# Designing a minibinder for a bacterial heavy metal-associated domain

The target is a bacterial heavy metal-associated domain-containing protein.

Target sequence: MSKTYHVSGMKCDGCAKTVQEKLAAVKGVESAQVDLNKNQVTIEGNPWKLSLKRALKDTKYQLGSQV

Starting minibinder: SSMRDRIEDGAEKMKKKIKKEVRKKYKGKKKKAEAAEDAVDDAVIATVQEVGNKKVPVAEAAGETEAAVRAIIQEIVDKIEAKAQPIINA

Here is the predicted structure of the unmutated complex.
Amino acid sequence: MSKTYHVSGMKCDGCAKTVQEKLAAVKGVESAQVDLNKNQVTIEGNPWKLSLKRALKDTKYQLGSQV
Amino acid sequence: SSMRDRIEDGAEKMKKKIKKEVRKKYKGKKKKAEAAEDAVDDAVIATVQEVGNKKVPVAEAAGETEAAVRAIIQEIVDKIEAKAQPIINA
Repeated sequence: MSKTYHVSGMKCDGCAKTVQEKLAAVKGVESAQVDLNKNQVTIEGNPWKLSLKRALKDTKYQLGSQV
Repeated sequence: SSMRDRIEDGAEKMKKKIKKEVRKKYKGKKKKAEAAEDAVDDAVIATVQEVGNKKVPVAEAAGETEAAVRAIIQEIVDKIEAKAQPIINA
């Protein structure tokens, strides 16, 4: 199952990789693919959104609404 | 699904209630408050995963009745509250 979310705060070259790595580690995530130009991440799997938001807590990145 | 959205909404509301209690208890103790809030976040996620992953597929297969959805939410909220007690009292 694929869902795409807005992500704010991704400004630097390493931001996309950091976000991708943190979200990919969440239980239920099969893959996380960041599109920096669109400020979006596409999640494969069936994680809870709460888990995705927790993975980005205490970072400058913020998970937004589903596209 | 709308059931998963309702479950997350209920869990978030309980999380916010508990965090308000943590902030009141540990006023002026920033590091303790932050540690307790992190533990609440972890407890909320663990509970949603445990109950939701087990029961949501069953409820989806049975047609997502209002009674089943409310029962799942109530179990999650009750378990979050129970897990929060030792965190608040630590």

All structures and binding outcomes here come from computer prediction, and none has been measured.

## Helices 1 and 2 against the target

The first design makes the mutations D5E, E34K and Q49E. Binder residues Asp5 and Glu34 have no lasting contact with the target, while Gln49 hydrogen-bonds to target Ser51. Predicted affinity rises, and this design becomes the parent. Lys34 forms a salt bridge with target Asp58, and Glu49 keeps the Ser51 bond while resting against target Lys27. Glu5 stays uninvolved. Better charge matching is a plausible reason, though the mutations cannot be credited separately.

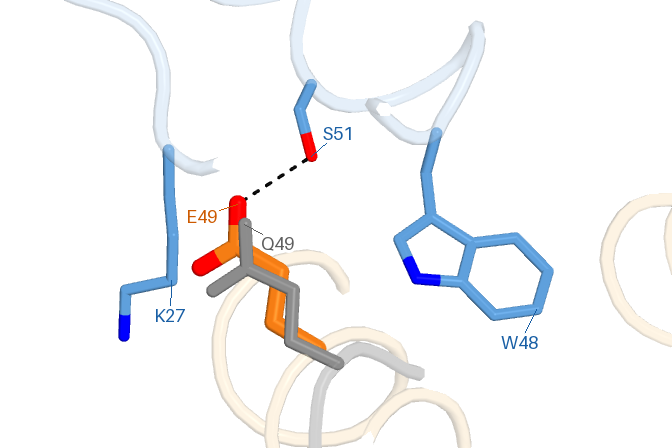
Q49E near target Lys27, Trp48 and Ser51, with the old side chain in gray, the new one in orange and target residues in blue. Each close-up shows one of several predicted models, with close polar atoms joined by dashes; the text follows the consensus of the predictions, so the two can differ.

Next come E8D and V48F. The binder's Glu8 lies against target Trp48, Lys49 and Leu50 and hydrogen-bonds to the backbone of the last two; its Val48 touches Trp48. The design is predicted to bind far worse and is dropped. No reliable bound structure emerges, so there are no new contacts to read. A phenyl ring may be too bulky beside the tryptophan, or aspartate too short to reach the backbone.

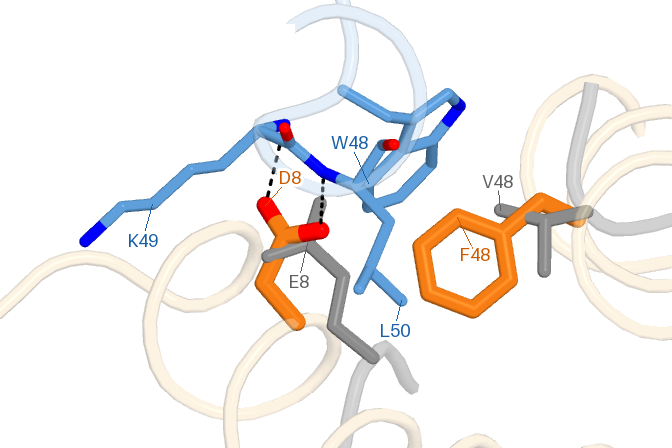
E8D and V48F with target Trp48, Lys49 and Leu50.

E37L and D41P remove acids from binder helix 2. Glu37 only grazes target Lys57, whereas Asp41 forms a salt bridge with it and lies against target Arg54. Predicted affinity holds about level, and the parent stays. Leu37 makes no lasting contact, Pro41 touches Arg54, and binder Asp38 gains a backbone hydrogen bond with Arg54. The Asp41 salt bridge seems dispensable here, perhaps because the new bond compensates.

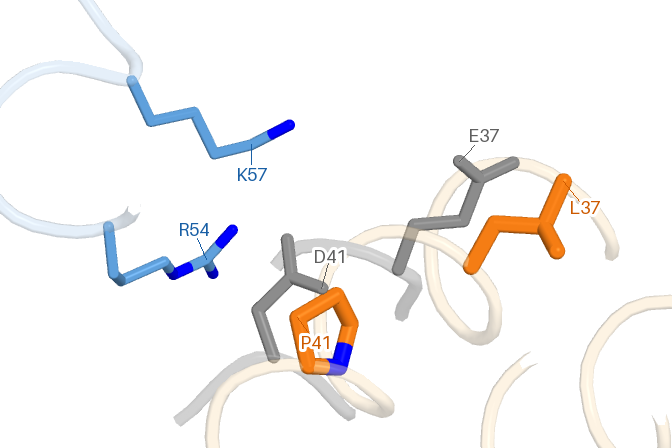
D41P and E37L beside target Arg54 and Lys57.

K34Y, D42Y and N53Y put tyrosines along the same helix. The old residues form salt bridges with target Asp58 (Lys34) and Arg54 (Asp42), and a hydrogen bond with target Trp48 (Asn53). By the model, binding is about as likely as before, so the parent is kept. Tyr34 hydrogen-bonds to Asp58, and Tyr42 loses touch with the target. Tyr53 settles against target Lys27, Asn46 and Trp48 and bonds to the Asn46 backbone. Binder Asp38 now pairs with Arg54, so gains and losses may cancel.

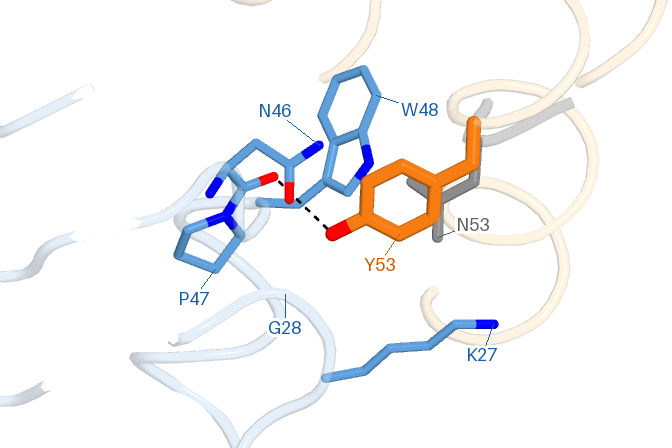
N53Y among target Lys27, Gly28, Asn46, Pro47 and Trp48.

## The surface around target Leu50 and Arg54

E8D returns, now with I45V. Binder Glu8 bonds to the backbone of target Lys49 and Leu50, and Ile45 sits against target Leu50, Ser51 and Arg54. This design is predicted to bind better and takes over as parent. Asp8 keeps the backbone bonds, Val45 keeps the same neighbors, and binder Glu12 gains a salt bridge with target Lys53. The shorter side chains may let the helices seat more comfortably. Since aspartate is tolerated here, V48F becomes the likelier cause of the earlier loss.

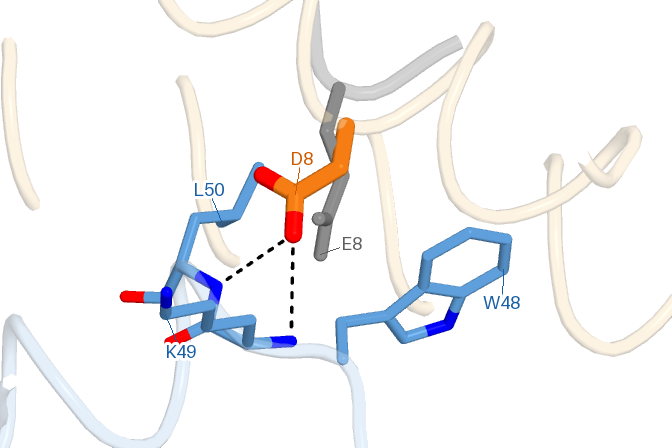
E8D next to target Trp48, Lys49 and Leu50.

Consider D38Q with V45H. Binder Asp38 pairs with target Lys57 but also sits near the like charge of target Asp58, while Val45 covers Leu50, Ser51 and Arg54. Predicted affinity falls sharply, and neither mutation is kept. Gln38 hydrogen-bonds to Lys57, and His45 to Ser51 and Arg54. However, both His45 and binder Asp8 lose their side-chain contact with Leu50, and binder Arg4 loses bonds to target Asn46 and Pro47. The larger ring probably disturbs the fit well beyond its own position.

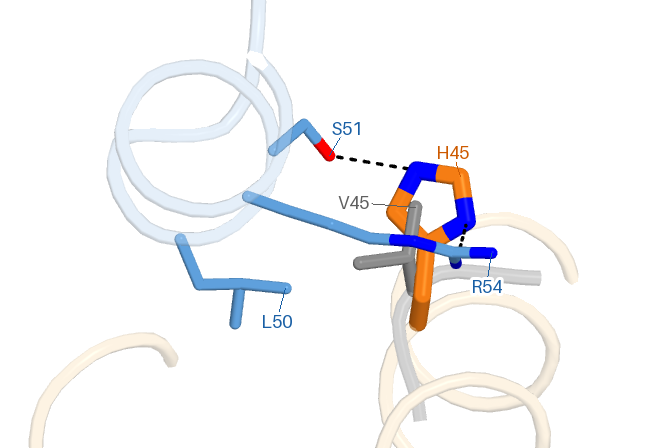
V45H with target Leu50, Ser51 and Arg54.

The following design combines V45Q, E49Y and V56L. In the parent, Val45 occupies its patch by target Leu50, Glu49 touches target Lys27 and bonds to Ser51, and Val56 touches target Trp48. The model rates binding much less likely, leaving the parent in place. Leu56 still meets Trp48, but Gln45 no longer touches Ser51 and Tyr49 makes no hydrogen bond to it. Losing hold of that serine may matter, as may placing a polar amide against Leu50.

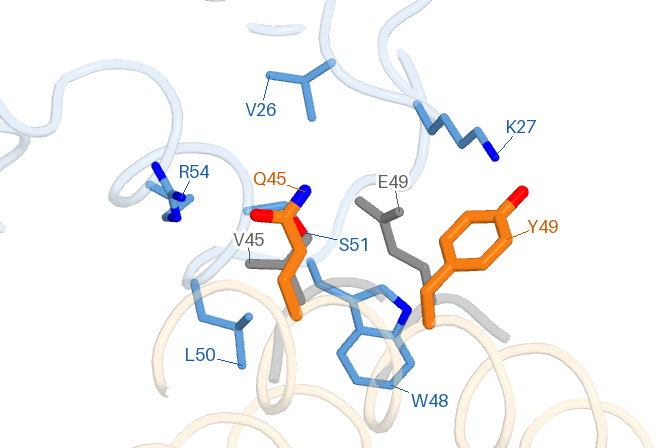
V45Q and E49Y amid target Val26, Lys27, Trp48, Leu50, Ser51 and Arg54.

E37R and D41N alter binder Glu37, which brushes target Lys57, and Asp41, which forms a salt bridge with it. The design is predicted to bind worse and is set aside. Arg37 has no lasting partner, Asn41 touches target Arg54, and Asp38 again gains a backbone bond with Arg54. These contacts resemble those with Leu37 and Pro41, so they do not explain the drop. Added positive charge near a basic surface is a reasonable suspect.

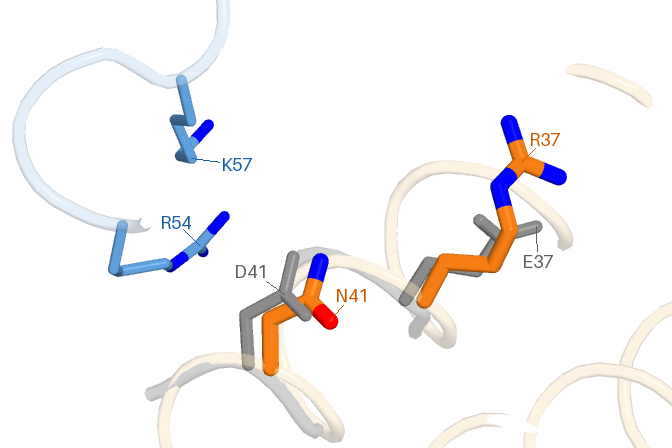
D41N and E37R near target Arg54 and Lys57.

D42A and V45M change the binder's salt-bridge partner for target Arg54 and the valine against Leu50, Ser51 and Arg54. Predicted affinity falls a long way, and the parent stands. Ala42 scarcely reaches Arg54, and Met45 loses Leu50. Binder Arg4 and Asp8 give up the same contacts as they do with His45. That repetition suggests position 45 needs a compact shape as well as hydrophobicity, although the missing salt bridge may contribute.

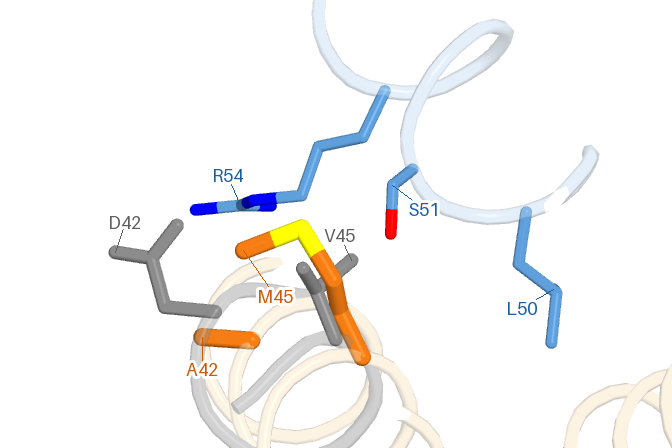
V45M and D42A with target Leu50, Ser51 and Arg54.

## Target Trp48 and the charged flank

I7R and D42E replace binder Ile7, which rests on target Trp48, and Asp42, which pairs with target Arg54. Binding is far less likely by the model, and the design is discarded. The prediction offers no trustworthy arrangement of the two chains. Glutamate preserves the charge at 42, and even tyrosine is tolerated there in another combination, so suspicion falls mainly on putting a charged arginine into a hydrophobic contact.

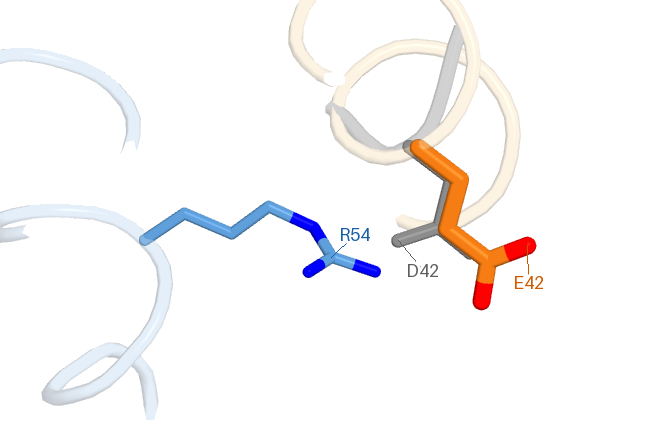
D42E near target Arg54, with the variant overlaid on the parent's pose.

In D41Y with V45E, the outgoing residues are the binder's Asp41, paired with target Lys57, and Val45, against target Leu50, Ser51 and Arg54. The result is predicted to bind much worse, so the parent continues. Tyr41 lies on Arg54 and Lys57. Glu45 keeps the valine's neighbors and adds a salt bridge to Arg54, while binder Glu49 trades its Ser51 bond for a salt bridge to target Lys27. New ion pairs need not help: burying a carboxylate against Leu50 may cost more than they return.

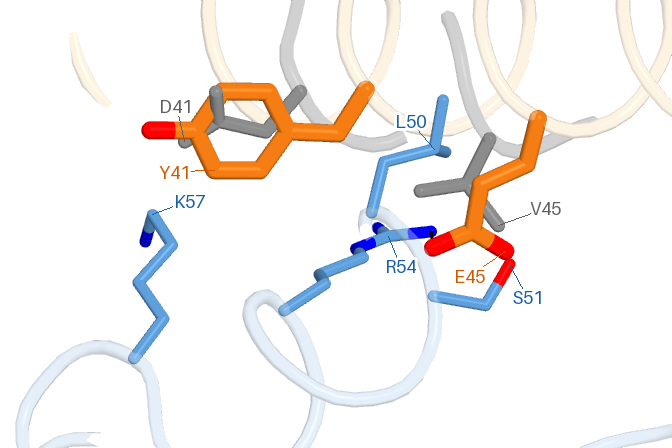
V45E and D41Y with target Leu50, Ser51, Arg54 and Lys57.

Another design carries D8L, D42N and G52E. Binder Asp8 bonds to the backbone of target Lys49 and Leu50, Asp42 pairs with target Arg54, and Gly52 just brushes target Trp48. Predicted affinity falls steeply, and nothing is carried forward. The complex cannot be modelled with confidence. A leucine side chain cannot accept the hydrogen bonds that aspartate does, and glutamate may crowd Trp48 where glycine leaves room; either could account for the loss.

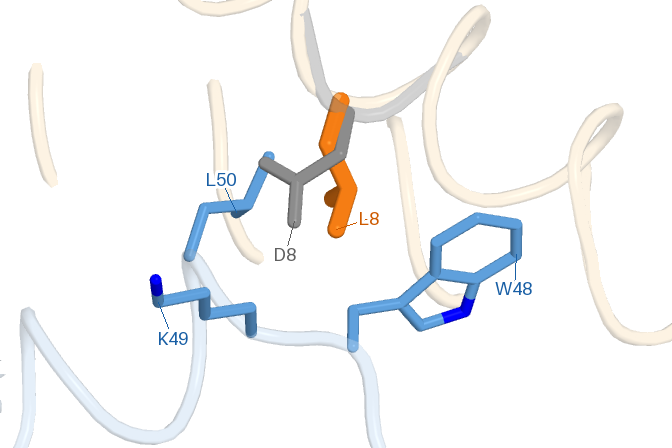
D8L by target Trp48, Lys49 and Leu50, with the variant superimposed on the parent's pose.

E37D and A90Q involve binder Glu37, at the edge of target Lys57's reach, and the terminal Ala90, which has no lasting target contact. By the model, this design is more likely to bind, and it becomes the parent. Asp37 forms a salt bridge with Lys57, while Gln90 remains uninvolved. The shorter acid probably positions its charge better, although it is not tested alone.

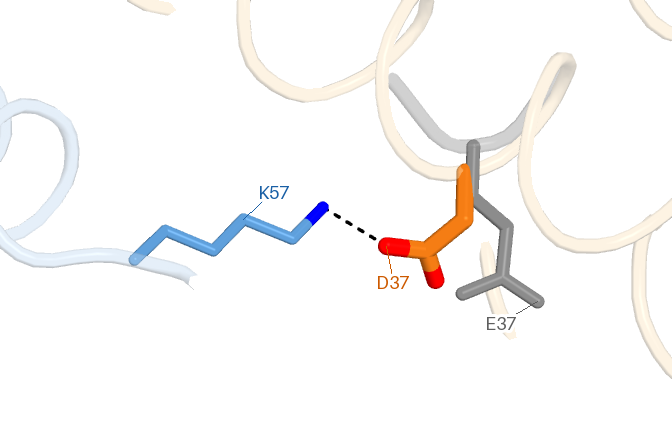
E37D beside target Lys57.

## The edges of the interface and helix 3

A11L enlarges a binder residue that lightly touches target Leu50, and D38S removes an acid that pairs with target Lys57 near Asp58. The design is predicted to bind worse and is not retained. Leu11 does settle on Leu50, but Ser38 only skims target Arg54. Binder Lys34 also loses its salt bridge to Asp58, and Arg4 its bond to the target's Pro47 backbone. The added hydrophobic contact apparently fails to offset these polar losses.

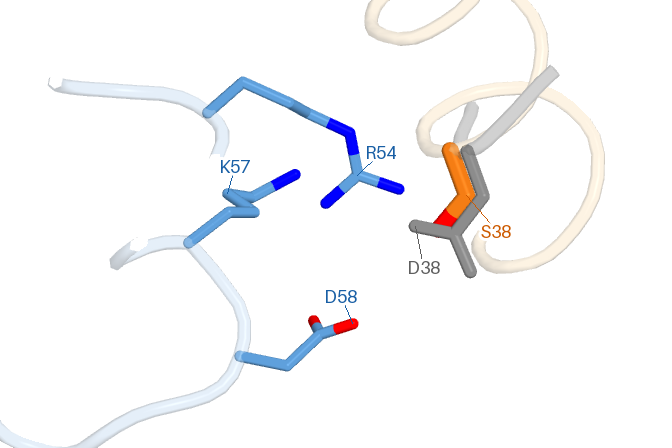
D38S near target Arg54, Lys57 and Asp58.

Now take R4L and G52F. Binder Arg4 hydrogen-bonds to the side chain of target Asn46 and the backbone of Asn46 and Pro47, and it leans on Trp48. Gly52 barely meets that tryptophan. Predicted affinity falls drastically, so the parent is unchanged. No dependable binding geometry is found. Leucine cannot supply arginine's hydrogen bonds, and phenylalanine may collide with Trp48, but the two effects cannot be separated.

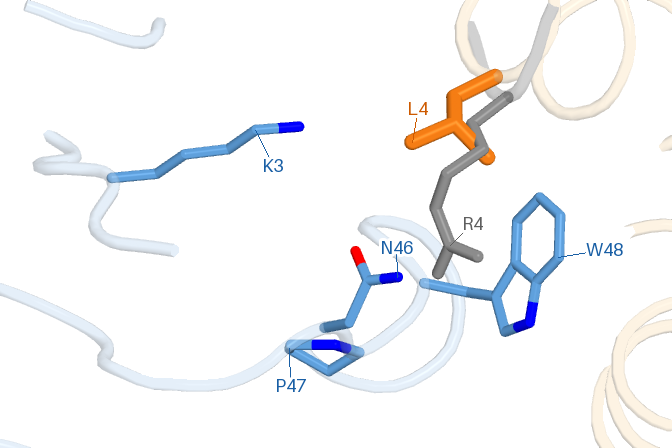
R4L with target Lys3, Asn46, Pro47 and Trp48, the variant placed on the parent's pose.

D9N and D78N neutralize acids on binder helices 1 and 3, neither in lasting contact with the target. The design is predicted to bind about equally well, and the parent is retained. Neither asparagine engages the target, which is consistent with the lack of change.

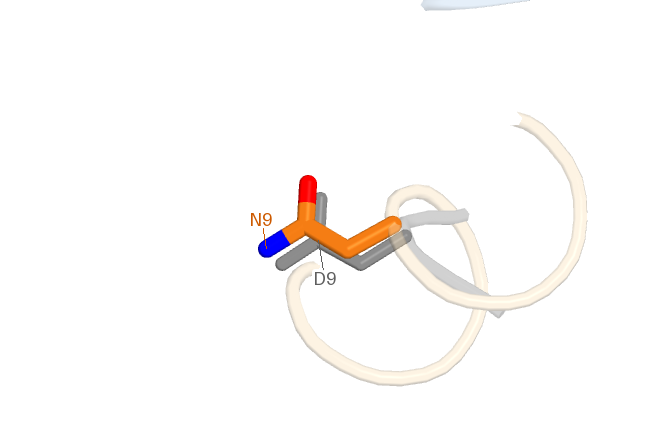
D9N, with no target residue close enough to draw.

## What the target asks of a binder

The best design overall carries D5E, E8D, E34K, E37D, I45V, Q49E and A90Q. It is predicted to bind far better than the starting minibinder, with a confidently modelled interface.

Final sequence: SSMRERIDDGAEKMKKKIKKEVRKKYKGKKKKAKAADDAVDDAVVATVEEVGNKKVPVAEAAGETEAAVRAIIQEIVDKIEAKAQPIINQ

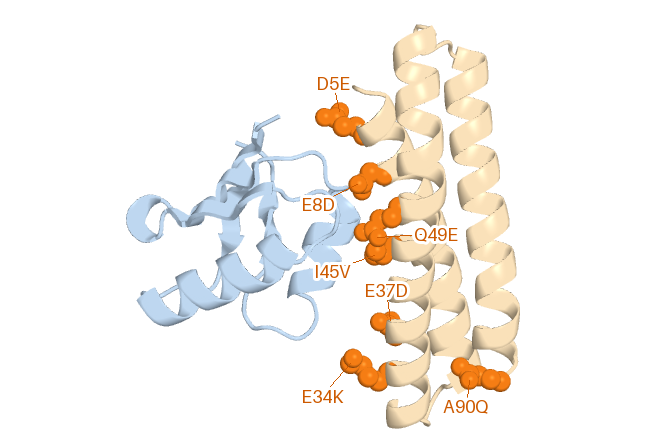
The final complex, with the target in pale blue, the binder in pale orange and side chains that differ from the start as orange spheres.

The predictions favor compact hydrophobic side chains around target Trp48 and Leu50, supplied by binder Ile7, Val44, Val45, Val48 and Val56. Hydrogen bonds frame this patch: binder Arg4 donates to target Asn46 and Pro47, a carboxylate at 8 accepts from the Lys49 and Leu50 backbone, and Glu49 engages Ser51.

On the charged flank, the model favors binder acids at 37, 38, 41 and 42 facing target Lys57 and Arg54, with Glu12 opposite Lys53 and Lys34 opposite Asp58. The salt bridges at 41 and 42 can each be lost with little predicted change when other contacts shift.

The predictions most consistently disfavor replacing Val45 with histidine, glutamine, methionine or glutamate. They also argue against extra bulk at 48 or 52, arginine at 7 or 37, and leucine in place of the hydrogen-bonding residues at 4 and 8. Each of these mutations comes with others, so the warnings are inferences from combinations.